An antibody Fv against an Arm DNA-binding domain-containing protein

The target is an Arm DNA-binding domain-containing protein from Pseudomonadota, possibly a single domain of it. Its binding site combines strands bearing basic and aromatic side chains, adjoining loops, and a helical surface with exposed methionines.

Target sequence: MAVLTDTKARHIKPDDKPLPHGGITGLTLHPSSVKGRGKWVFRYVSPVTQKRRNAGLGTYPEVSIAEAARTARIMCKMASESIAVWHSNRS

Starting Fv: VH: EVQLVQSGAEVKKPGSSVKVSCKASGYTSRMLTIHWVRQAPGQGLEWIGYIEPYNGNTKYAQKFQGRVTLTSDKSTSTAYMELSSLRSEDTAVYYCARGDLFDPVLDVWGQGTTVTVSS VL: DIQMTQSPSSLSASVGDRVTITCRASEHIYKDLSWYQQKPGKVPKLLIYNADDLEEGVPSRFSGSGSGTDFTLTISSLQPEDVATYYCQHDDLENPTFGQGTRLEIK

Predicted complex (target, then binder):
């Protein structure tokens, strides 16, 4: 699947379907009311609630395709990490 | 199963401080946030701030900046809200509620702590 | 800061009525809006997030709609247990502000 290009992203129109990133599953650019602008939405499983959620990652073009992808990768890593529970830690 | 259990009711004099605790059971994620929301008698919900217990990062509503301090203690799985320079208008029920770092929807709420400020 | 304005402030309706409550954001917030229900004497409960996603366990008579600045909570057929105050919230960590609330009563 081809990764979303800036040429395609900057021509997004208010009535378009959301544009998948193509390189990161769950990352999409949703159109706004203004041509050439959109909201980055990342669908993930919340490790807090254990439910599928939609996180906003900011607006295009202020948040670039590369920045949105980097944030989504960080979230995937954080969500998948096996982290020690909130424990008593006696020293 | 996730629960937030808060400390008991407090009666305070004007000018003093209060510290409310919120013990989080069943949490296993660094993405956890704990929000604080208050409700004065007969009034609506007012957001105070949040803390990320994993790293201690906080955000406060502008109205409370300078008077509120949010902290957490990983060893006891407890978040704290301290409100200083209390006034009668700080009389309210104070709630903690959980969110996700990237989707701050408040799906689990503590039982509330009534703080009464009177002379 | 983004202000959330609900209307009406209160309303009364009969069992079985379709009820509509609105929330208006002072700025464009896409679909970053949640609805909460607070029954008398109870803690708030999440109903809807992302403007139109129903929280698990919430009855299907509740629905949300809208994007941008104008949002609606609808109860398709009002039930006696729906007596509550309803709050919208801009659910962004930068500025998570609540609307002032809408009190719903049964006639």
């Amino acid at each position: 699947m081809a990764v979303l290009t800036d040429t395609k992203a900057r021509h997004i129109k208010p009535d378009d379907k959301p544009l998948p990133h193509g390189g990161i599953t769950g990352l999409t650019l949703h159109p706004s009311s203004v041509k050439g602008r959109g909201k980055w939405v990342f669908r993930y499983v919340s490790p807090v609630t254990q439910k599928r959620r939609n996180a906003g990652l900011g607006t295009y073009p202020e948040v670039s395709i590369a920045e949105a992808a980097r944030t989504a990768r960080i979230m995937c890593k954080m969500a998948s990490e096996s982290i020690a529970v909130w424990h008593s830690n006696r020293s | 199963e996730v629960q937030l259990v808060q400390s008991g009711a407090e009666v305070k004099k004007p000018g003093s401080s209060v510290k409310v605790s919120c013990k989080a059971s069943g949490y296993t994620s660094r993405m956890l946030t704990i929000h604080w929301v208050r409700q004065a008698p007969g009034q609506g919900l007012e957001w105070i701030g949040y803390i990320e217990p994993y790293n201690g990062n906080t955000k406060y509503a502008q109205k409370f900046q300078g008077r509120v301090t949010l902290t957490s203690d990983k060893s006891t799985s407890t978040a704290y809200m301290e409100l200083s320079s209390l006034r009668s208008e700080d009389t309210a029920v104070y709630y903690c509620a959980r969110g996700d770092l990237f989707d701050p929807v408040l799906d689990v709420w503590g039982q509330g702590t009534t703080v009464t400020v009177s002379s | 800061d983004i202000q959330m304005t609900q209307s009406p402030s209160s309303l009364s309706a009969s069992v079985g009525d379709r009820v509509t409550i609105t929330c208006r954001a002072s700025e464009h917030i896409y679909k970053d809006l949640s609805w909460y229900q607070q029954k008398p004497g109870k803690v708030p409960k999440l109903l809807i997030y992302n403007a139109d996603d129903l929280e698990e366990g919430v009855p299907s008579r509740f629905s949300g709609s809208g994007s941008g600045t104008d949002f609606t909570l609808t109860i398709s057929s009002l039930q006696p247990e729906d007596v509550a105050t309803y709050y919208c919230q801009h659910d962004d960590l930068e500025n998570p502000t609540f609307g002032q609330g809408t009190r719903l009563e049964i006639k």

Every structure and binding outcome described here is a computational prediction rather than a measurement. Binder residues carry the prefix H: or L: for the heavy or light chain, target residues have no prefix, and numbering runs sequentially along each chain. Each variant is built on and compared with the reference, the best design so far, which is initially the starting Fv.

Introducing H:T28->L/H:R30->F into the binder decreases its predicted affinity. Both positions lie in CDR-H1, where H:T28 only grazes I83, while H:R30 lies against M78 and I83 and forms a salt bridge with E81. Phenylalanine cannot replace that charge pairing, but the variant has no reliable pose to show the cause. The starting Fv remains the reference.

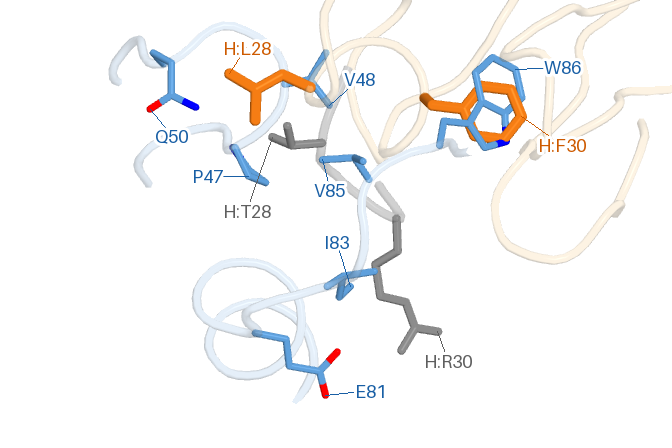
H:T28->L/H:R30->F laid onto the reference pose near E81, I83 and W86, with old side chains gray, new ones orange and target residues blue. Dashes in these pictures mark polar contacts in a single prediction; the text counts only contacts that most of the models share.

For H:R30->L/H:D103->N, binding is expected to stay about level with the reference. Leucine gives up E81 and M78 and only brushes I83. In CDR-H3, asparagine trades the aspartate's salt bridge with R53 for a hydrogen bond to the backbone of N54, and H:D100 takes over the pairing with R53. This exchange may offset the losses, but the variant is not kept.

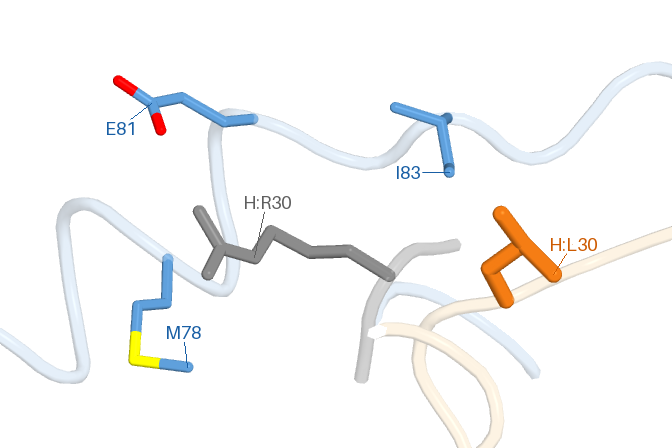
H:R30->L beside target residues M78, E81 and I83.

Between the reference and H:G99->F/L:Y49->D, the better predicted binder is the reference, by far. H:G99 of CDR-H3 just reaches V48, and the framework residue L:Y49 rests on R53. The variant cannot be placed with confidence. A ring may crowd the space at the glycine or alter the loop, and aspartate, although its charge suits arginine, lacks tyrosine's broad packing face.

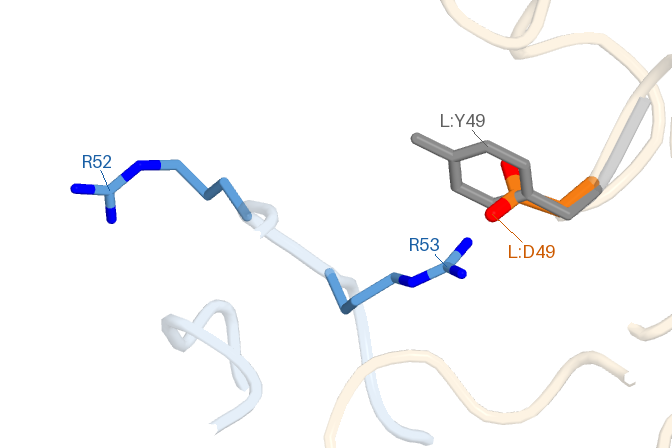
L:Y49->D laid onto the reference pose, with R52 and R53.

When H:Y27->H/H:R98->K is applied, binding is predicted to weaken sharply. H:Y27 of CDR-H1 has no consistent contact in this reference, whereas H:R98, at the base of CDR-H3, hydrogen-bonds to the backbone of V48 and lies along V48 and T49. Lysine keeps the charge but lacks the flat guanidinium group and its spread of donors. That may explain the loss, although no dependable pose emerges and the histidine could also contribute.

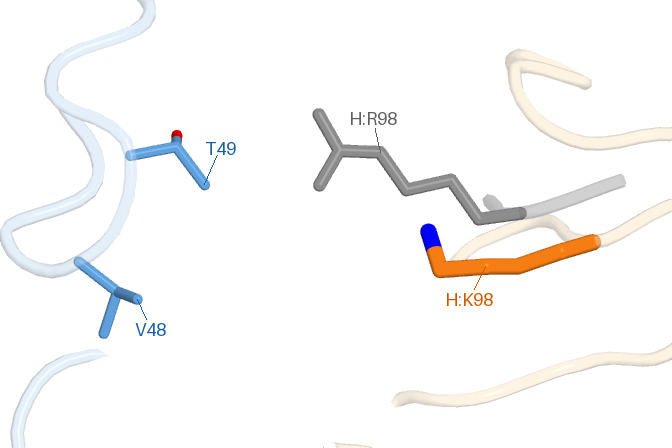
H:R98->K beside V48 and T49.

With H:S29->A/H:P53->G/H:D100->G, the modelled binder holds the target less firmly. In the reference, H:S29 of CDR-H1 touches P47, and H:P53 of CDR-H2 has no regular partner. H:D100 of CDR-H3 hydrogen-bonds to Y44 and S46. Glycine removes the carboxylate, and the new glycines may loosen both loops, but the variant's placement is too uncertain to separate these effects.

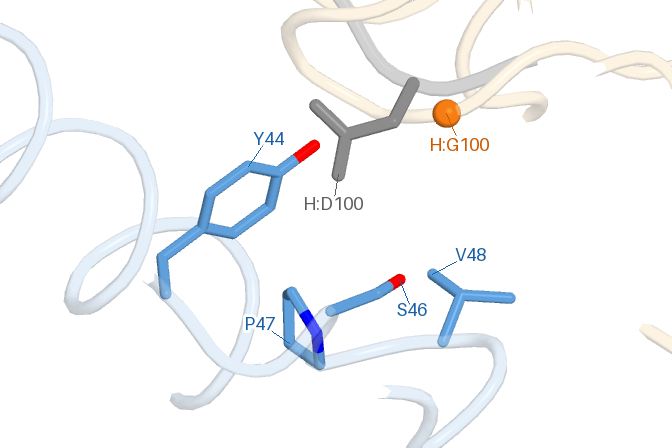
H:D100->G with Y44, S46, P47 and V48.

As far as predicted binding goes, H:R30->I/H:L32->Y is detrimental. Isoleucine cannot pair with E81, and tyrosine puts a larger, more rigid side chain where H:L32 of CDR-H1 meets V48. Because an earlier variant loses H:R30 at little net cost, poor fit of the tyrosine is plausible, though there is no trustworthy pose to confirm it.

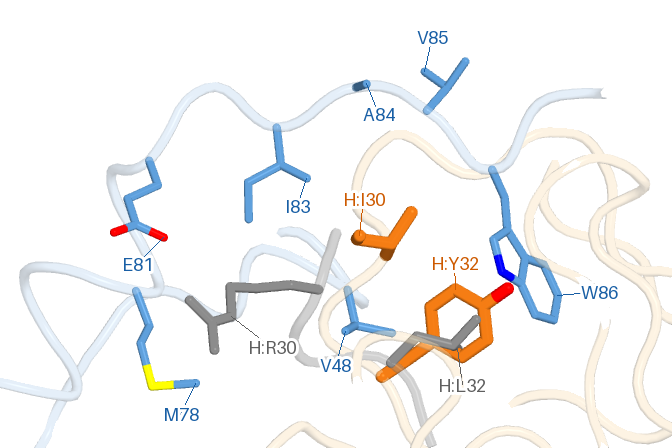
H:R30->I/H:L32->Y laid onto the reference pose, with V48, M78, E81 and I83.

Introducing H:D100->R/L:N50->K greatly decreases the computed affinity. H:D100 accepts hydrogen bonds from Y44 and S46, and L:N50 of CDR-L2 lightly touches N54. The variant finds no well-defined pose. Both mutations add positive charge facing a surface that already carries K51 and R53, so repulsion probably compounds the loss of the acceptor.

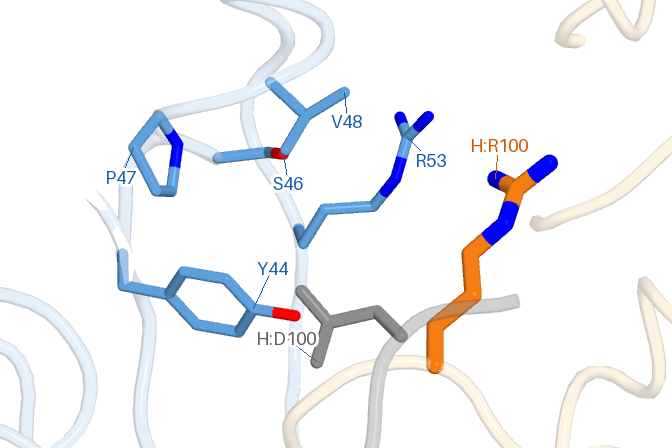
H:D100->R with Y44, S46, V48 and R53.

For H:P53->Y/L:Y30->F, binding is expected to increase relative to the reference. In CDR-L1, L:Y30 lies against S32, K39 and T59. Phenylalanine keeps S32 and K39, leaves T59, and reaches the target's H30, P31 and G38, suggesting that the ring settles differently without its hydroxyl. H:S29 also gains contact with V48. H:Y53, like the proline, has no lasting contact, but it could act through the shape of CDR-H2. This variant becomes the reference.

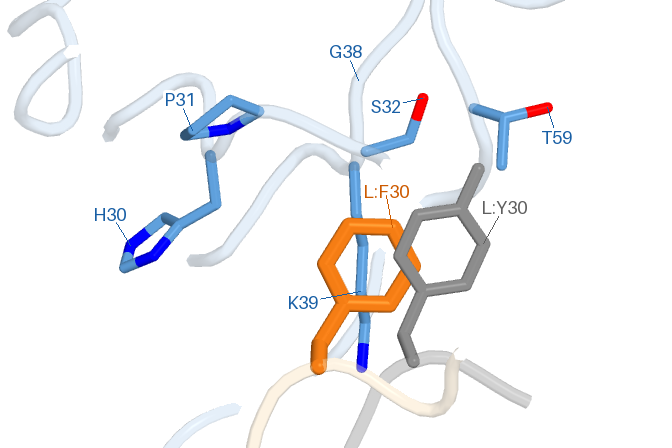
L:Y30->F among target residues H30, P31, S32, G38, K39 and T59.

Of the reference and H:D103->V/L:E55->D, the reference is predicted to bind much better. Valine sits against Y44, R53 and A55 but forfeits the salt bridge to R53. In CDR-L2, L:E55 pairs with both K51 and R53, while the shorter aspartate reaches only K51. The pose shifts, and H:D107 also loses its salt bridge to R53. New nonpolar contact apparently does not compensate for stripping this arginine of acidic partners.

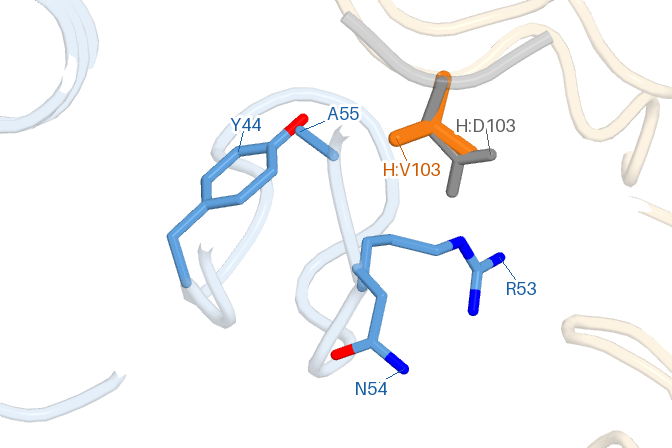
H:D103->V with Y44, R53, N54 and A55.

When H:T28->I/H:D103->N/H:V105->I is applied, modelled binding strengthens. H:N103 gives up the salt bridge to R53 and hydrogen-bonds to Y44. Nearby in CDR-H3, the larger H:I105 lies against R53, which valine hardly reaches. H:D100 gains contact with V48, H:D107 loses its pairing with R53, and H:I28 does not maintain threonine's faint touch on W86. Salt bridges to R53 thus seem replaceable when a hydrogen bond and closer packing arrive together. No mutation is isolated, and all three pass into the new reference.

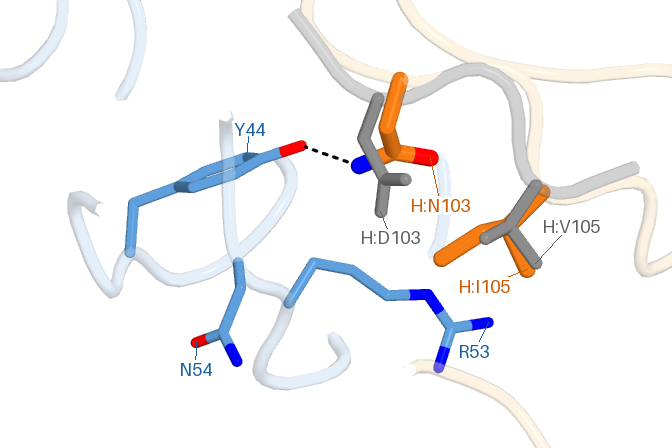
H:D103->N/H:V105->I with Y44, R53 and N54.

With H:L32->M/H:E52->R, the binder is predicted to hold the target more firmly. H:L32 by now only skims V48, and the longer, flexible methionine packs against it. Neither glutamate nor arginine at the CDR-H2 position makes a persistent contact, so contacts do not explain any part that mutation plays. The pose shifts: H:D100 exchanges its hydrogen bond to Y44 for one to T49 and pairs with R53, H:L101 meets P47, and H:R98 lets go of T49 and the V48 backbone. Both mutations are carried forward.

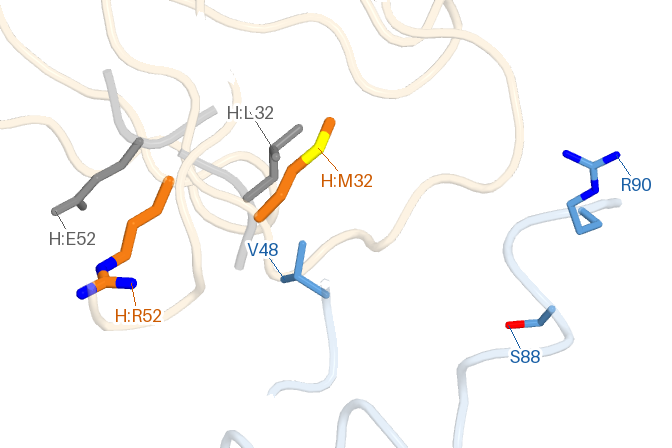
H:L32->M/H:E52->R with V48, S88 and R90.

For predicted binding, H:I28->S/H:F102->Y is strongly detrimental. Serine loses only a marginal contact with W86. H:F102 of CDR-H3 nestles among Y44, A55, M75 and M78, with its backbone hydrogen-bonded to Y44. Tyrosine preserves most of this, but both it and H:L101 lose M78. A hydroxyl is probably costly in this largely nonpolar pocket, although the serine may share responsibility.

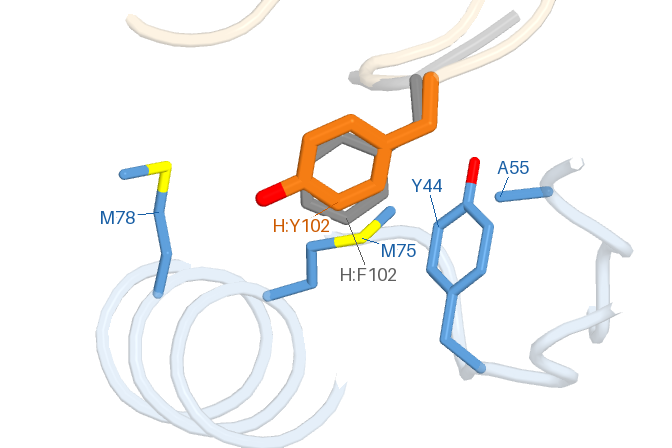
H:F102->Y among Y44, A55, M75 and M78.

Introducing H:D100->Y/L:F30->Q sharply lowers the expected affinity. In the reference, H:D100 bonds to S46, T49 and R53, and L:F30 rests on S32 and K39. Tyrosine puts a bulky neutral ring into a compact polar network, while glutamine removes an aromatic surface. Either could account for the result, and the variant's own contacts cannot be assigned.

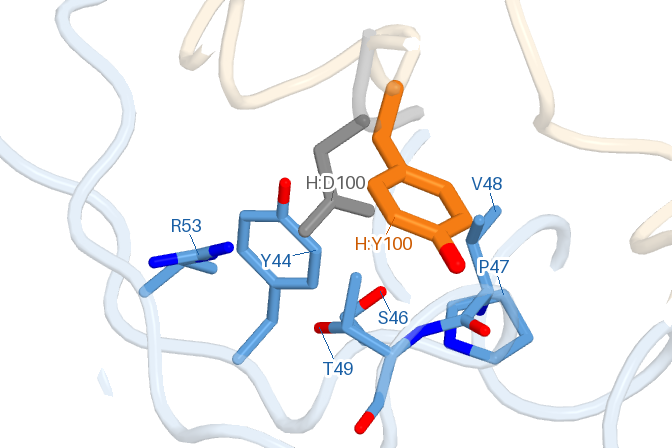
H:D100->Y laid onto the reference pose, with Y44, S46, T49 and R53.

For H:Y27->L/H:G99->Y/H:I105->V, binding is expected to fall far below that of the reference. H:Y27 now hydrogen-bonds to W86 and lies against W86 and R90, a role leucine is unlikely to fill. Tyrosine again places a ring at the glycine near V48, and valine shortens the side chain that meets R53. Without a reliable pose, the loss cannot be divided among them.

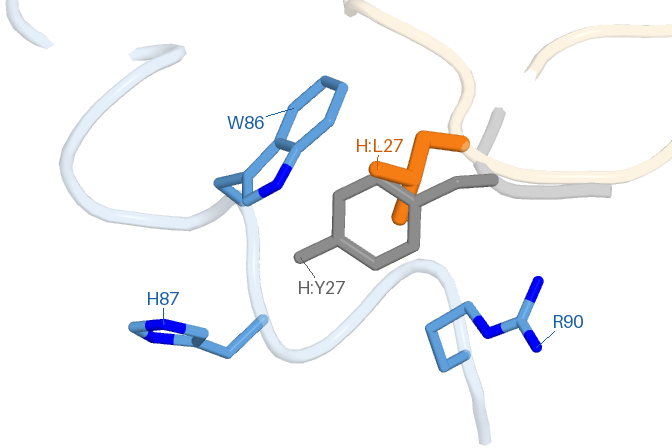
H:Y27->L laid onto the reference pose, with target residues W86, H87 and R90.

Between the reference and H:Y54->L/H:D100->T, the reference is by far the better predicted binder. H:Y54 of CDR-H2 contacts M78, a favorable pairing of aromatic ring and methionine that leucine would alter. Threonine can form hydrogen bonds but cannot replace the salt bridge from H:D100 to R53. Both explanations are tentative, since the variant's binding mode is unresolved.

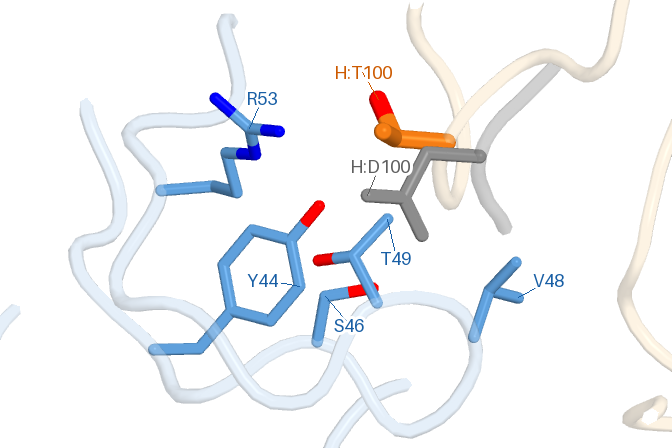
H:D100->T with Y44, S46, T49 and R53.

The best design overall carries H:T28->I/H:L32->M/H:E52->R/H:P53->Y/H:D103->N/H:V105->I/L:Y30->F. It is predicted to bind far better than the starting Fv, and its interface is modelled with moderate confidence.

Final Fv: VH: EVQLVQSGAEVKKPGSSVKVSCKASGYISRMMTIHWVRQAPGQGLEWIGYIRYYNGNTKYAQKFQGRVTLTSDKSTSTAYMELSSLRSEDTAVYYCARGDLFNPILDVWGQGTTVTVSS VL: DIQMTQSPSSLSASVGDRVTITCRASEHIFKDLSWYQQKPGKVPKLLIYNADDLEEGVPSRFSGSGSGTDFTLTISSLQPEDVATYYCQHDDLENPTFGQGTRLEIK

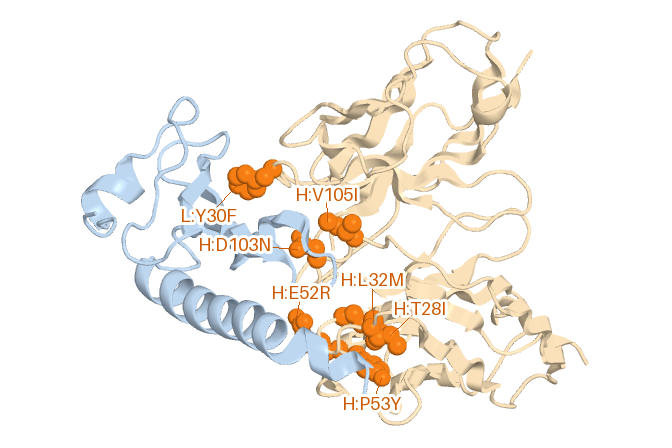
The final complex, with the target pale blue, the binder pale orange and side chains that differ from the start as orange spheres.

For this target, the predictions favor a CDR-H3 that combines nonpolar packing with small polar side chains. H:L101 and H:F102 cover the surface around M78, H:D100 supplies a carboxylate to S46, T49 and R53, H:N103 hydrogen-bonds to Y44 and the N54 backbone, and H:I105 lies against R53. Around this center, H:M32 and H:R98 meet V48, H:M31 and H:Y54 meet M78, and the aromatic H:Y27 engages W86. The light chain adds a nonpolar ring, L:F30, against S32 and K39, and the acids L:D32 and L:E55 for K39 and K51.

The predictions disfavor replacing H:D100, putting a ring at H:G99, adding a hydroxyl to H:F102, exchanging H:R98 for lysine, and bringing positive charge toward the basic strands. Because every variant combines mutations, these preferences are firmer for the combinations than for any single position.